# A nanobody against the sulfur carrier protein ThiS

A phenylalanine in the loop leading to the C-terminal glycines was the most distinctive residue of this site on ThiS, a sulfur carrier protein from Sphingomonadales. Beside it lay strands bearing both valines and glutamates. All structures and outcomes described here came from model predictions rather than experiments.

Target sequence: MEKPYMAAGRQAQRRLMVYDGTASIRVNGSHRRVRQGMTVAELALELGLEPTRVAVERNLEIVPRSTLAEVVIQDGDDFEIVTFVGGG

Starting nanobody: EVQLQASGGGFVQPGGSLRLSCAASGYTSSFNPMGWFRQAPGKEREFVSAITGSRRGMTYYADSVKGRFTISRDNSKNTVYLQMNSLRAEDTATYYCAPLSYPGGIDSASTYAYWGQGTQVTVSS

The two are predicted to dock like this:
Amino acid sequence: MEKPYMAAGRQAQRRLMVYDGTASIRVNGSHRRVRQGMTVAELALELGLEPTRVAVERNLEIVPRSTLAEVVIQDGDDFEIVTFVGGG
Amino acid sequence: EVQLQASGGGFVQPGGSLRLSCAASGYTSSFNPMGWFRQAPGKEREFVSAITGSRRGMTYYADSVKGRFTISRDNSKNTVYLQMNSLRAEDTATYYCAPLSYPGGIDSASTYAYWGQGTQVTVSS
Repeated sequence: MEKPYMAAGRQAQRRLMVYDGTASIRVNGSHRRVRQGMTVAELALELGLEPTRVAVERNLEIVPRSTLAEVVIQDGDDFEIVTFVGGG
Repeated sequence: EVQLQASGGGFVQPGGSLRLSCAASGYTSSFNPMGWFRQAPGKEREFVSAITGSRRGMTYYADSVKGRFTISRDNSKNTVYLQMNSLRAEDTATYYCAPLSYPGGIDSASTYAYWGQGTQVTVSS
């Protein structure tokens, strides 16, 4: 547990954690940094995918496609974002 | 990086069954989507099945294998399985597994970067 003596340790850690206003996440197994406040729909667009055509799982749970524009990405989130073109 | 090894291939008669395994070597409890592709001589590598890393494990199948093949995942072993039932001669191919590596379609070979060695499946009487 992060101690406590809130002074030195915590402030140093906080400074390191908030150094550029971004969140650190994983997408399909790869690390990526995104701006704080980004939604999952915006993330899909940044990846070159259409939010209306993606299937998204966040931290092992399905994110309903209708909510992608409302789900704000959090530091430490682990995403799987895919499309499926057709039966193959 | 993650290296995958496909195994479990062999010779089987039409109508028979095989179970392929795709084990991740190296390191991680990675939750990457994992895909199976196959390639017969002179053909392009084609999509067979894929599974996502979530607890539910969303699954995807090529139309040609739906109802006959079942993909599953054991994250405690970093292993993905492909249960192949009702095998036909046209299922003869080298089967490859790979983790999804780039944004894009889970059924597109171009979104997968790291291919392991394949395992041969031969369906013949």

Residues are numbered sequentially along each chain, without an antibody numbering scheme. In the starting model, the binder's CDR2 hydrogen-bonded to target Glu57 and Glu80, and its CDR3 paired backbone to backbone with target Thr83. Binder Phe47, Tyr60, Ile106 and Asp107 gathered around that phenylalanine, target Phe84. Each variant was built on and compared with the template, meaning the best design up to that point. All substitutions were in the binder.

## CDR1 and CDR3 along the target's strands

The takeaway for F31N was that predicted binding held steady. Binder Phe31 had only grazed target Glu80, and Asn31 rested against target Leu60 instead. The ring apparently contributed little, and the template kept Phe31.

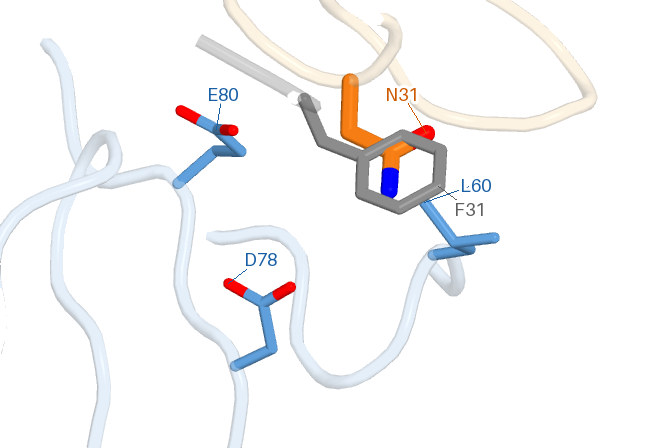
F31N is shown near target Leu60, Asp78 and Glu80, with the old side chain gray, the new one orange and target residues blue. Only one of the repeated predictions is pictured each time, with dashes for its possible hydrogen bonds; the text follows the consensus of the predictions, so the two can differ.

The substitution pair L100M and D107N outperformed the template in the predictions. Binder Leu100 had hardly reached target Asn28 and Val82, whereas the flexible Met100 packed against Val82. Asn107 kept the aspartate's contact with target Phe84 and its hydrogen bond to the Val85 backbone, gave up the bond to Gly86, and added packing on Val85. A neutral amide may suit these nonpolar neighbors better than a charge, though neither substitution was tested alone. This variant became the template.

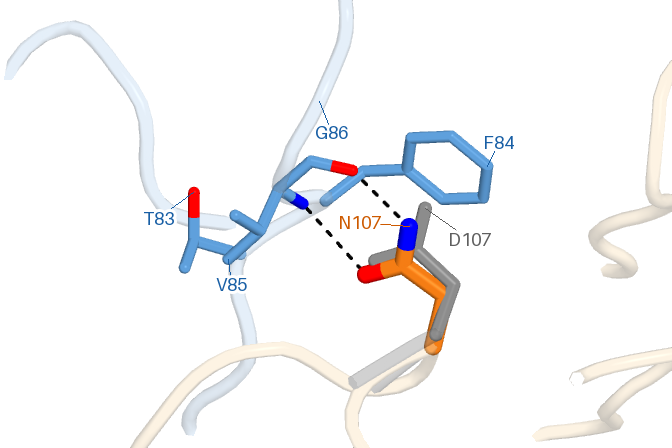
D107N is shown with target Thr83, Phe84, Val85 and Gly86.

For the variant with R55Y and M100S, binding was expected to be weaker than the template's. Binder Arg55 had formed a salt bridge with target Glu61, and Met100 had covered target Val82. The variant could not be placed reliably on the target. Losing either the charge pair or the nonpolar contact could have been responsible, and both substitutions were dropped.

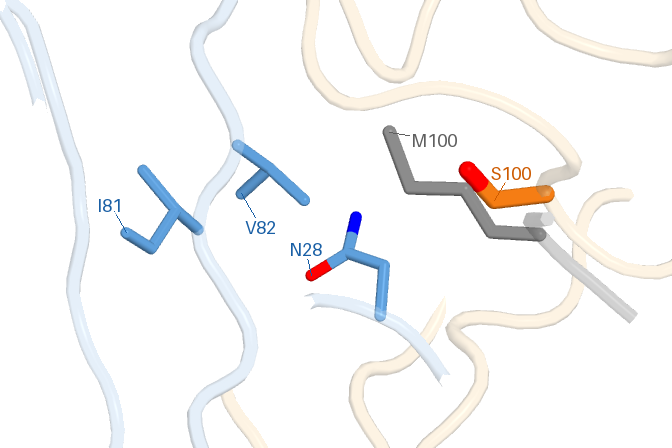
M100S is shown with target Asn28, Ile81 and Val82.

With P103H and I106V together, predicted binding improved. Binder Pro103 had packed on target Leu47. His103 kept that contact, reached target Val27 and Asn28, and hydrogen-bonded to Asn28, something proline's side chain cannot do. Val106 preserved the isoleucine's packing on target Val82 and backbone pairing with Thr83, and also touched Phe84. Some CDR2 contacts with target Glu57 were lost, but the pair was carried forward, with the credit undivided.

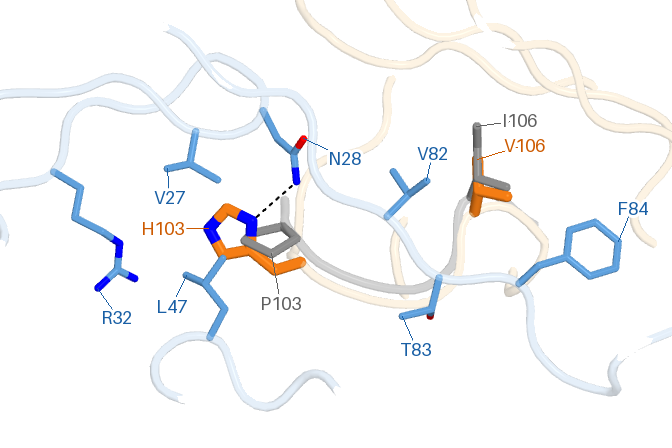
P103H and I106V are shown with target Val27, Asn28, Arg32, Leu47, Val82, Thr83 and Phe84.

## The glutamates and the Thr83 backbone

Set against the template, G53S came out ahead in the predictions. Binder Gly53 had offered only a backbone hydrogen bond to target Glu80. Ser53 kept it, added a side-chain bond to Glu80, and bonded through its backbone to target Glu57. The backbones of binder Asn32 and Ser54 also engaged Glu80 and Glu57, respectively. A small hydroxyl donor seemed well suited to sit among these carboxylates, and Ser53 joined the template.

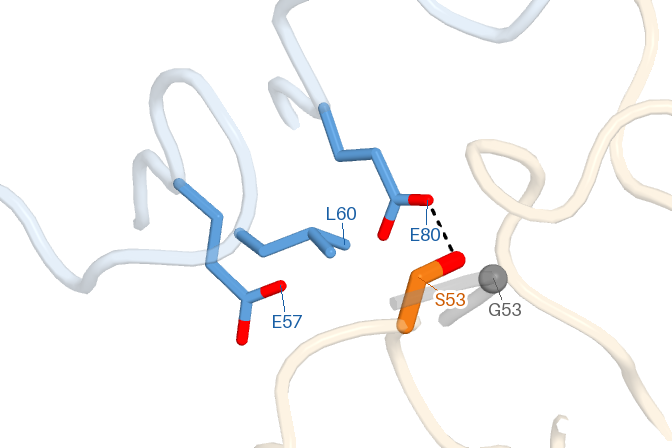
G53S is shown with target Glu57, Leu60 and Glu80.

The G104T variant was expected to bind far more weakly than the template. Binder Gly104 had paired with the backbone of target Thr83, and with threonine no dependable pose emerged. Branching close to the main chain may have disturbed that pairing, but there were no contacts to confirm it. Gly104 stayed.

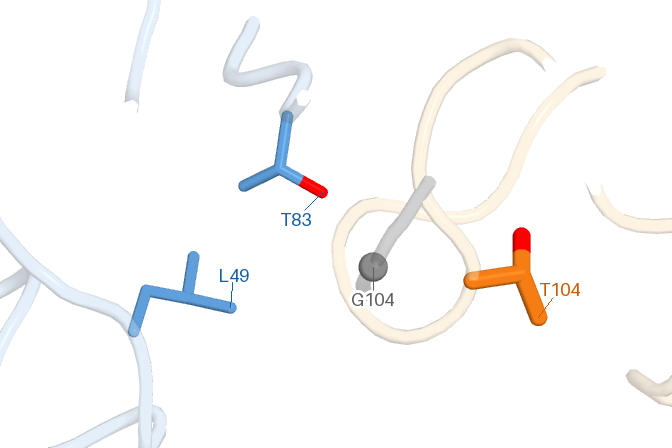
G104T is shown with target Leu49 and Thr83.

Combining S53A and N107Q made predicted binding deteriorate sharply. Alanine removed the hydroxyl that bonded to target Glu80, while glutamine lengthened the amide side chain that had fitted against target Phe84 and Val85. The model gave no trustworthy complex, so the two effects could not be separated. Neither substitution was kept.

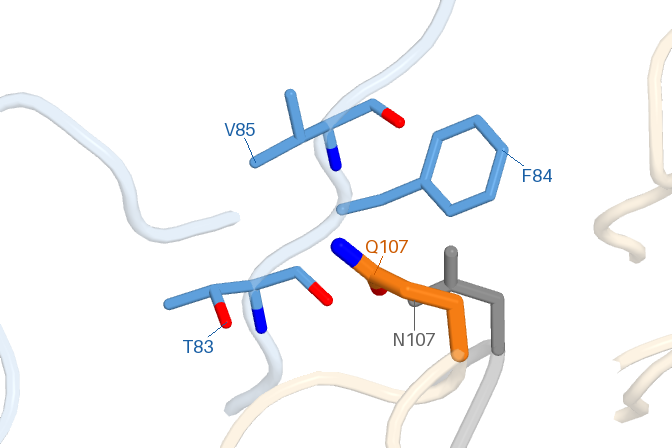
N107Q is shown with target Thr83, Phe84 and Val85.

G104F roughly matched the template in predicted binding. Binder Phe104 retained the glycine's backbone pairing with target Thr83 and laid its ring against target Leu47, Leu49 and Ile81. Binder His103 meanwhile lost its packing on Leu47, which may have offset the gain. Bulk alone therefore did not explain the threonine result. The template kept Gly104.

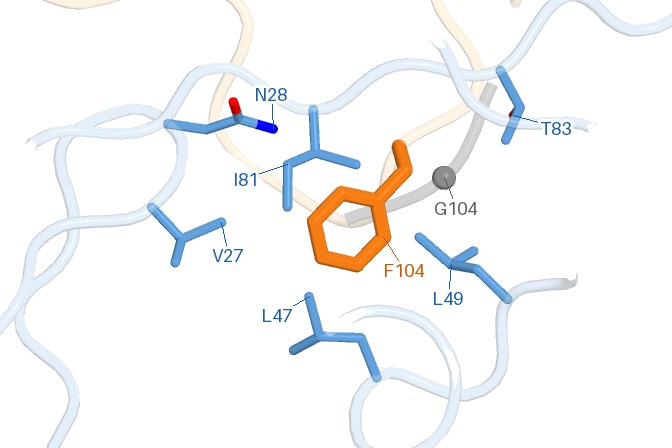
G104F is shown with target Val27, Asn28, Leu47, Leu49, Ile81 and Thr83.

For S54T, the expectation was much weaker binding than the template's. Binder Ser54 had bonded to target Glu57 through both backbone and side chain, and had packed on Glu57 and Leu60. Thr54 made no lasting contact with the target, and binder Thr52 lost its own bond to Glu57. Although the hydroxyl remained, the extra methyl probably did not fit this turn. The variant was set aside.

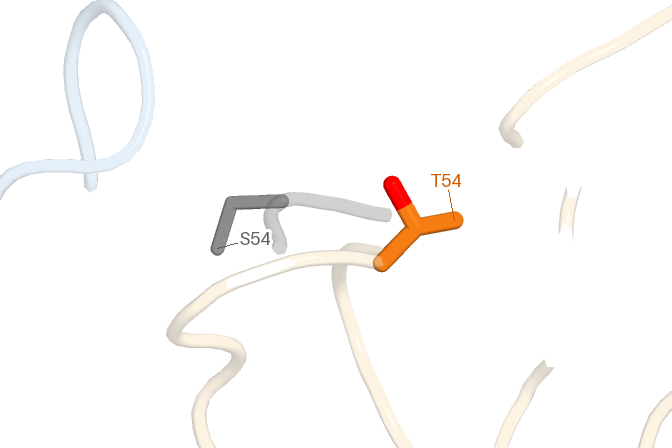
S54T is shown with the old binder laid onto the new pose and no target residue close enough to draw.

The verdict on P33R with G104M was a steep fall in predicted binding. Binder Pro33 had packed on target Glu80 and Val82, and Gly104 had paired with Thr83. The variant had no reliable pose. Arginine might look like a partner for Glu80, but its length may have crowded a close-fitting spot. The methionine could also have been at fault, and both were discarded.

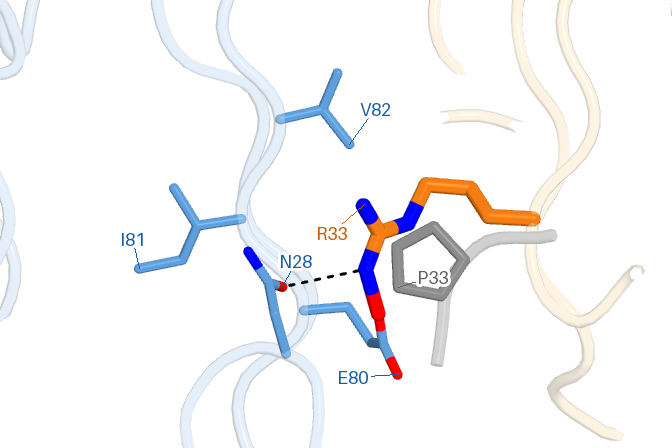
P33R is shown with target Asn28, Glu80, Ile81 and Val82.

G104N and V106T together underperformed the template in the predictions. Both original binder residues had paired with the Thr83 backbone of the target, and Val106 had packed on Val82. The pose shifted and those contacts disappeared, leaving Asn104 just brushing target Arg32, and Thr106 brushing Leu47 and Gly48. Threonine has valine's shape but is more polar, which may be unwelcome against Val82, though its effect was not isolated. The template was unchanged.

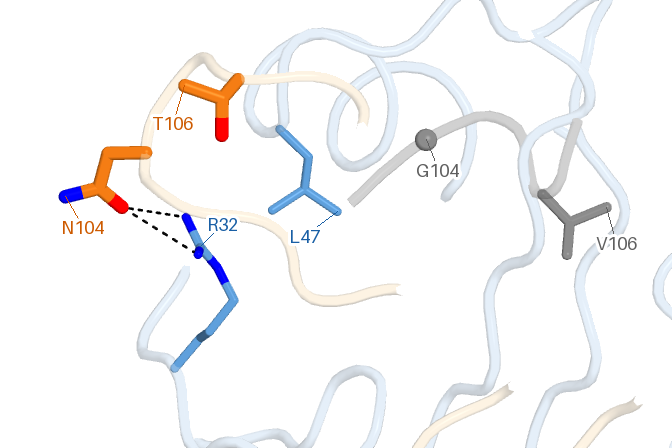
V106T and G104N are shown with target Arg32 and Leu47, with the old binder laid onto the new pose.

## CDR2 and the edges of the site

The S54P variant was expected to fall far below the template in binding. Proline has neither the hydroxyl nor the backbone NH that serine could offer target Glu57. Pro54 held no stable contact, the pose moved, and binder Asn32 and Pro33 lost touch with target Glu80. Together with the threonine result, this suggested that the position needed both hydrogen-bond donors and a close fit. Ser54 stayed.

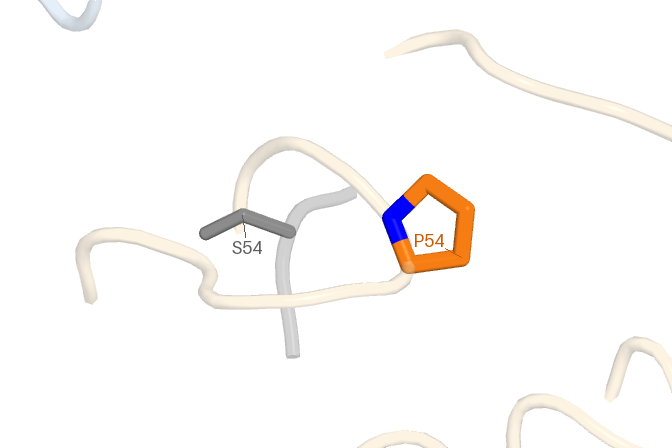
S54P is shown with the old binder laid onto the new pose and no target residue near enough to draw.

With S53L, predicted binding worsened greatly. Binder Leu53 kept the backbone bond to target Glu80 but lost serine's side-chain bond there and its backbone bond to Glu57. A bulky hydrocarbon was probably a poor neighbor for these carboxylates, and it was not adopted.

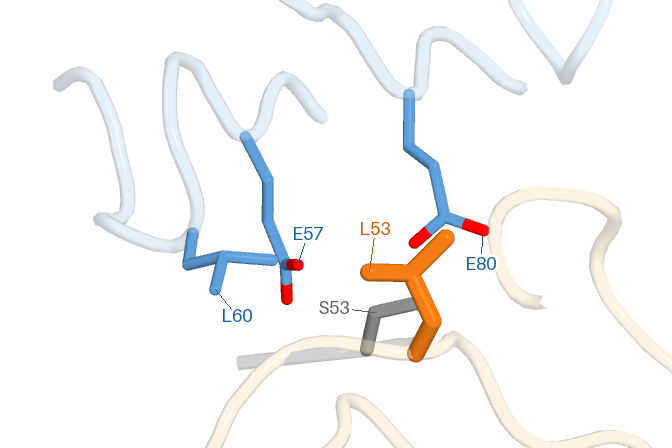
S53L is shown with target Glu57, Leu60 and Glu80.

The pair S53G and N107P stood far behind the template in the predictions. Glycine removed the hydroxyl bond to target Glu80, and proline removed the amide that bonded to the backbone of target Val85. No convincing pose was found. The previous template had held its pose with Gly53 and differed from this variant only at position 107, which pointed to the proline as the cause of that loss. Neither substitution was retained.

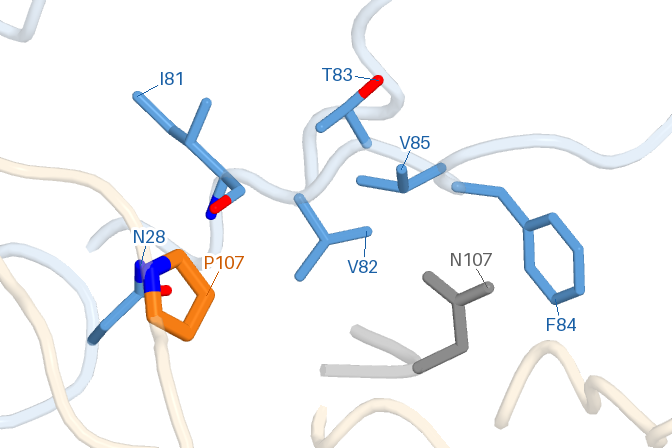
N107P is shown with target Asn28, Ile81, Val82, Thr83, Phe84 and Val85, with the variant laid onto the earlier design's pose.

For M58F, binding was expected to be stronger than the template's. Binder Phe58 packed on the same target residues as the methionine had: Ala55, Glu57 and Ile62. A rigid, flat ring may have covered this largely nonpolar patch more effectively. In CDR3, the backbones of binder Ser101 and Tyr102 also gained bonds to target Ser30 and Asn28, respectively. This variant became the template.

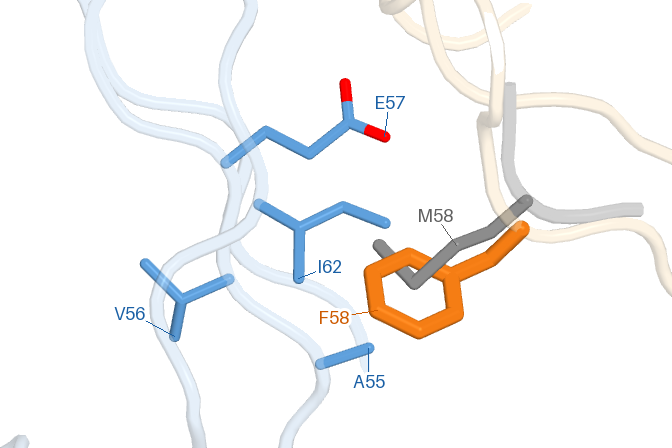
M58F is shown with target Ala55, Val56, Glu57 and Ile62.

The upshot of S53N was a large drop in predicted binding. Like leucine, Asn53 kept only the backbone bond to target Glu80, and neighboring binder Ser54 lost its backbone bond to target Glu57. Polarity alone was evidently insufficient, and the position seemed to need a small side chain. Ser53 was retained.

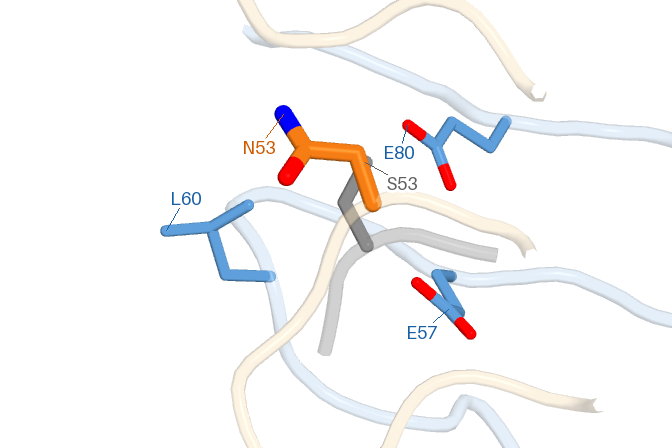
S53N is shown with target Glu57, Leu60 and Glu80.

Compared with the template, T52S did far worse in the predictions. Binder Ser52 still hydrogen-bonded to target Glu57 but lacked threonine's packing on target Val82, and binder Ser53 lost its backbone bond to Glu57. The methyl probably helped seat the loop where the acidic and nonpolar surfaces met. Thr52 stayed.

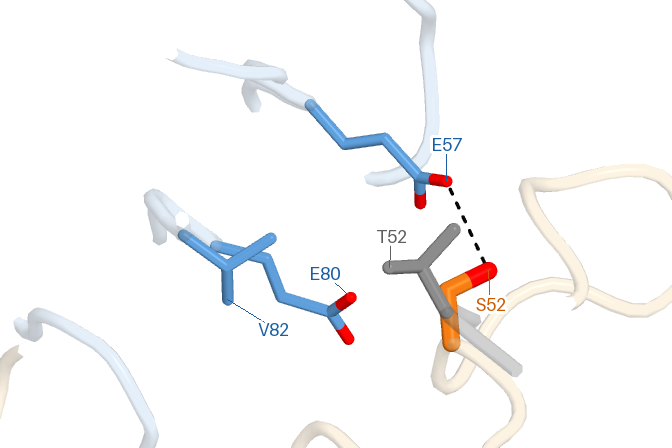
T52S is shown with target Glu57, Glu80 and Val82.

## The whole interface

The best design overall was the M58F variant, which carried G53S, M58F, L100M, P103H, I106V and D107N. It was predicted to bind far better than the starting nanobody, and its interface was modelled with confidence.

Final nanobody: EVQLQASGGGFVQPGGSLRLSCAASGYTSSFNPMGWFRQAPGKEREFVSAITSSRRGFTYYADSVKGRFTISRDNSKNTVYLQMNSLRAEDTATYYCAPMSYHGGVNSASTYAYWGQGTQVTVSS

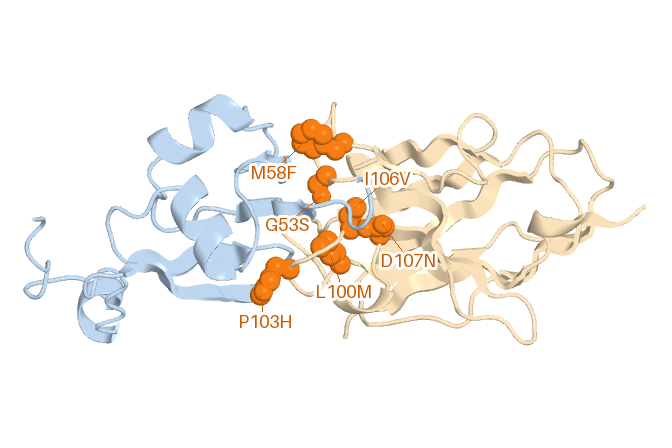
The whole final complex is shown with the target pale blue, the binder pale orange and the side chains that differ from the start as orange spheres.

At target Glu57 and Glu80, the predictions favored closely fitted hydroxyl residues: binder Thr52, Ser53 and Ser54. Beside them, they favored an aromatic ring at binder position 58, over target Ala55 and Ile62. Target Val82 and Phe84 were covered by nonpolar and aromatic side chains from binder Pro33, Phe47, Tyr60, Met100 and Val106, while binder positions 104 and 106 paired with the Thr83 backbone. Histidine at 103, by target Leu47, and asparagine at 107, by target Val85, were also favored, though each arrived with another substitution.

The predictions argued against larger side chains at binder position 53, threonine or proline at 54, loss of the methyl at 52, and proline at 107. Position 104 accepted glycine or phenylalanine but not threonine. Overall, they favored covering the target's nonpolar patches while leaving the CDR2 hydrogen bonds and the CDR3 backbone pairing intact.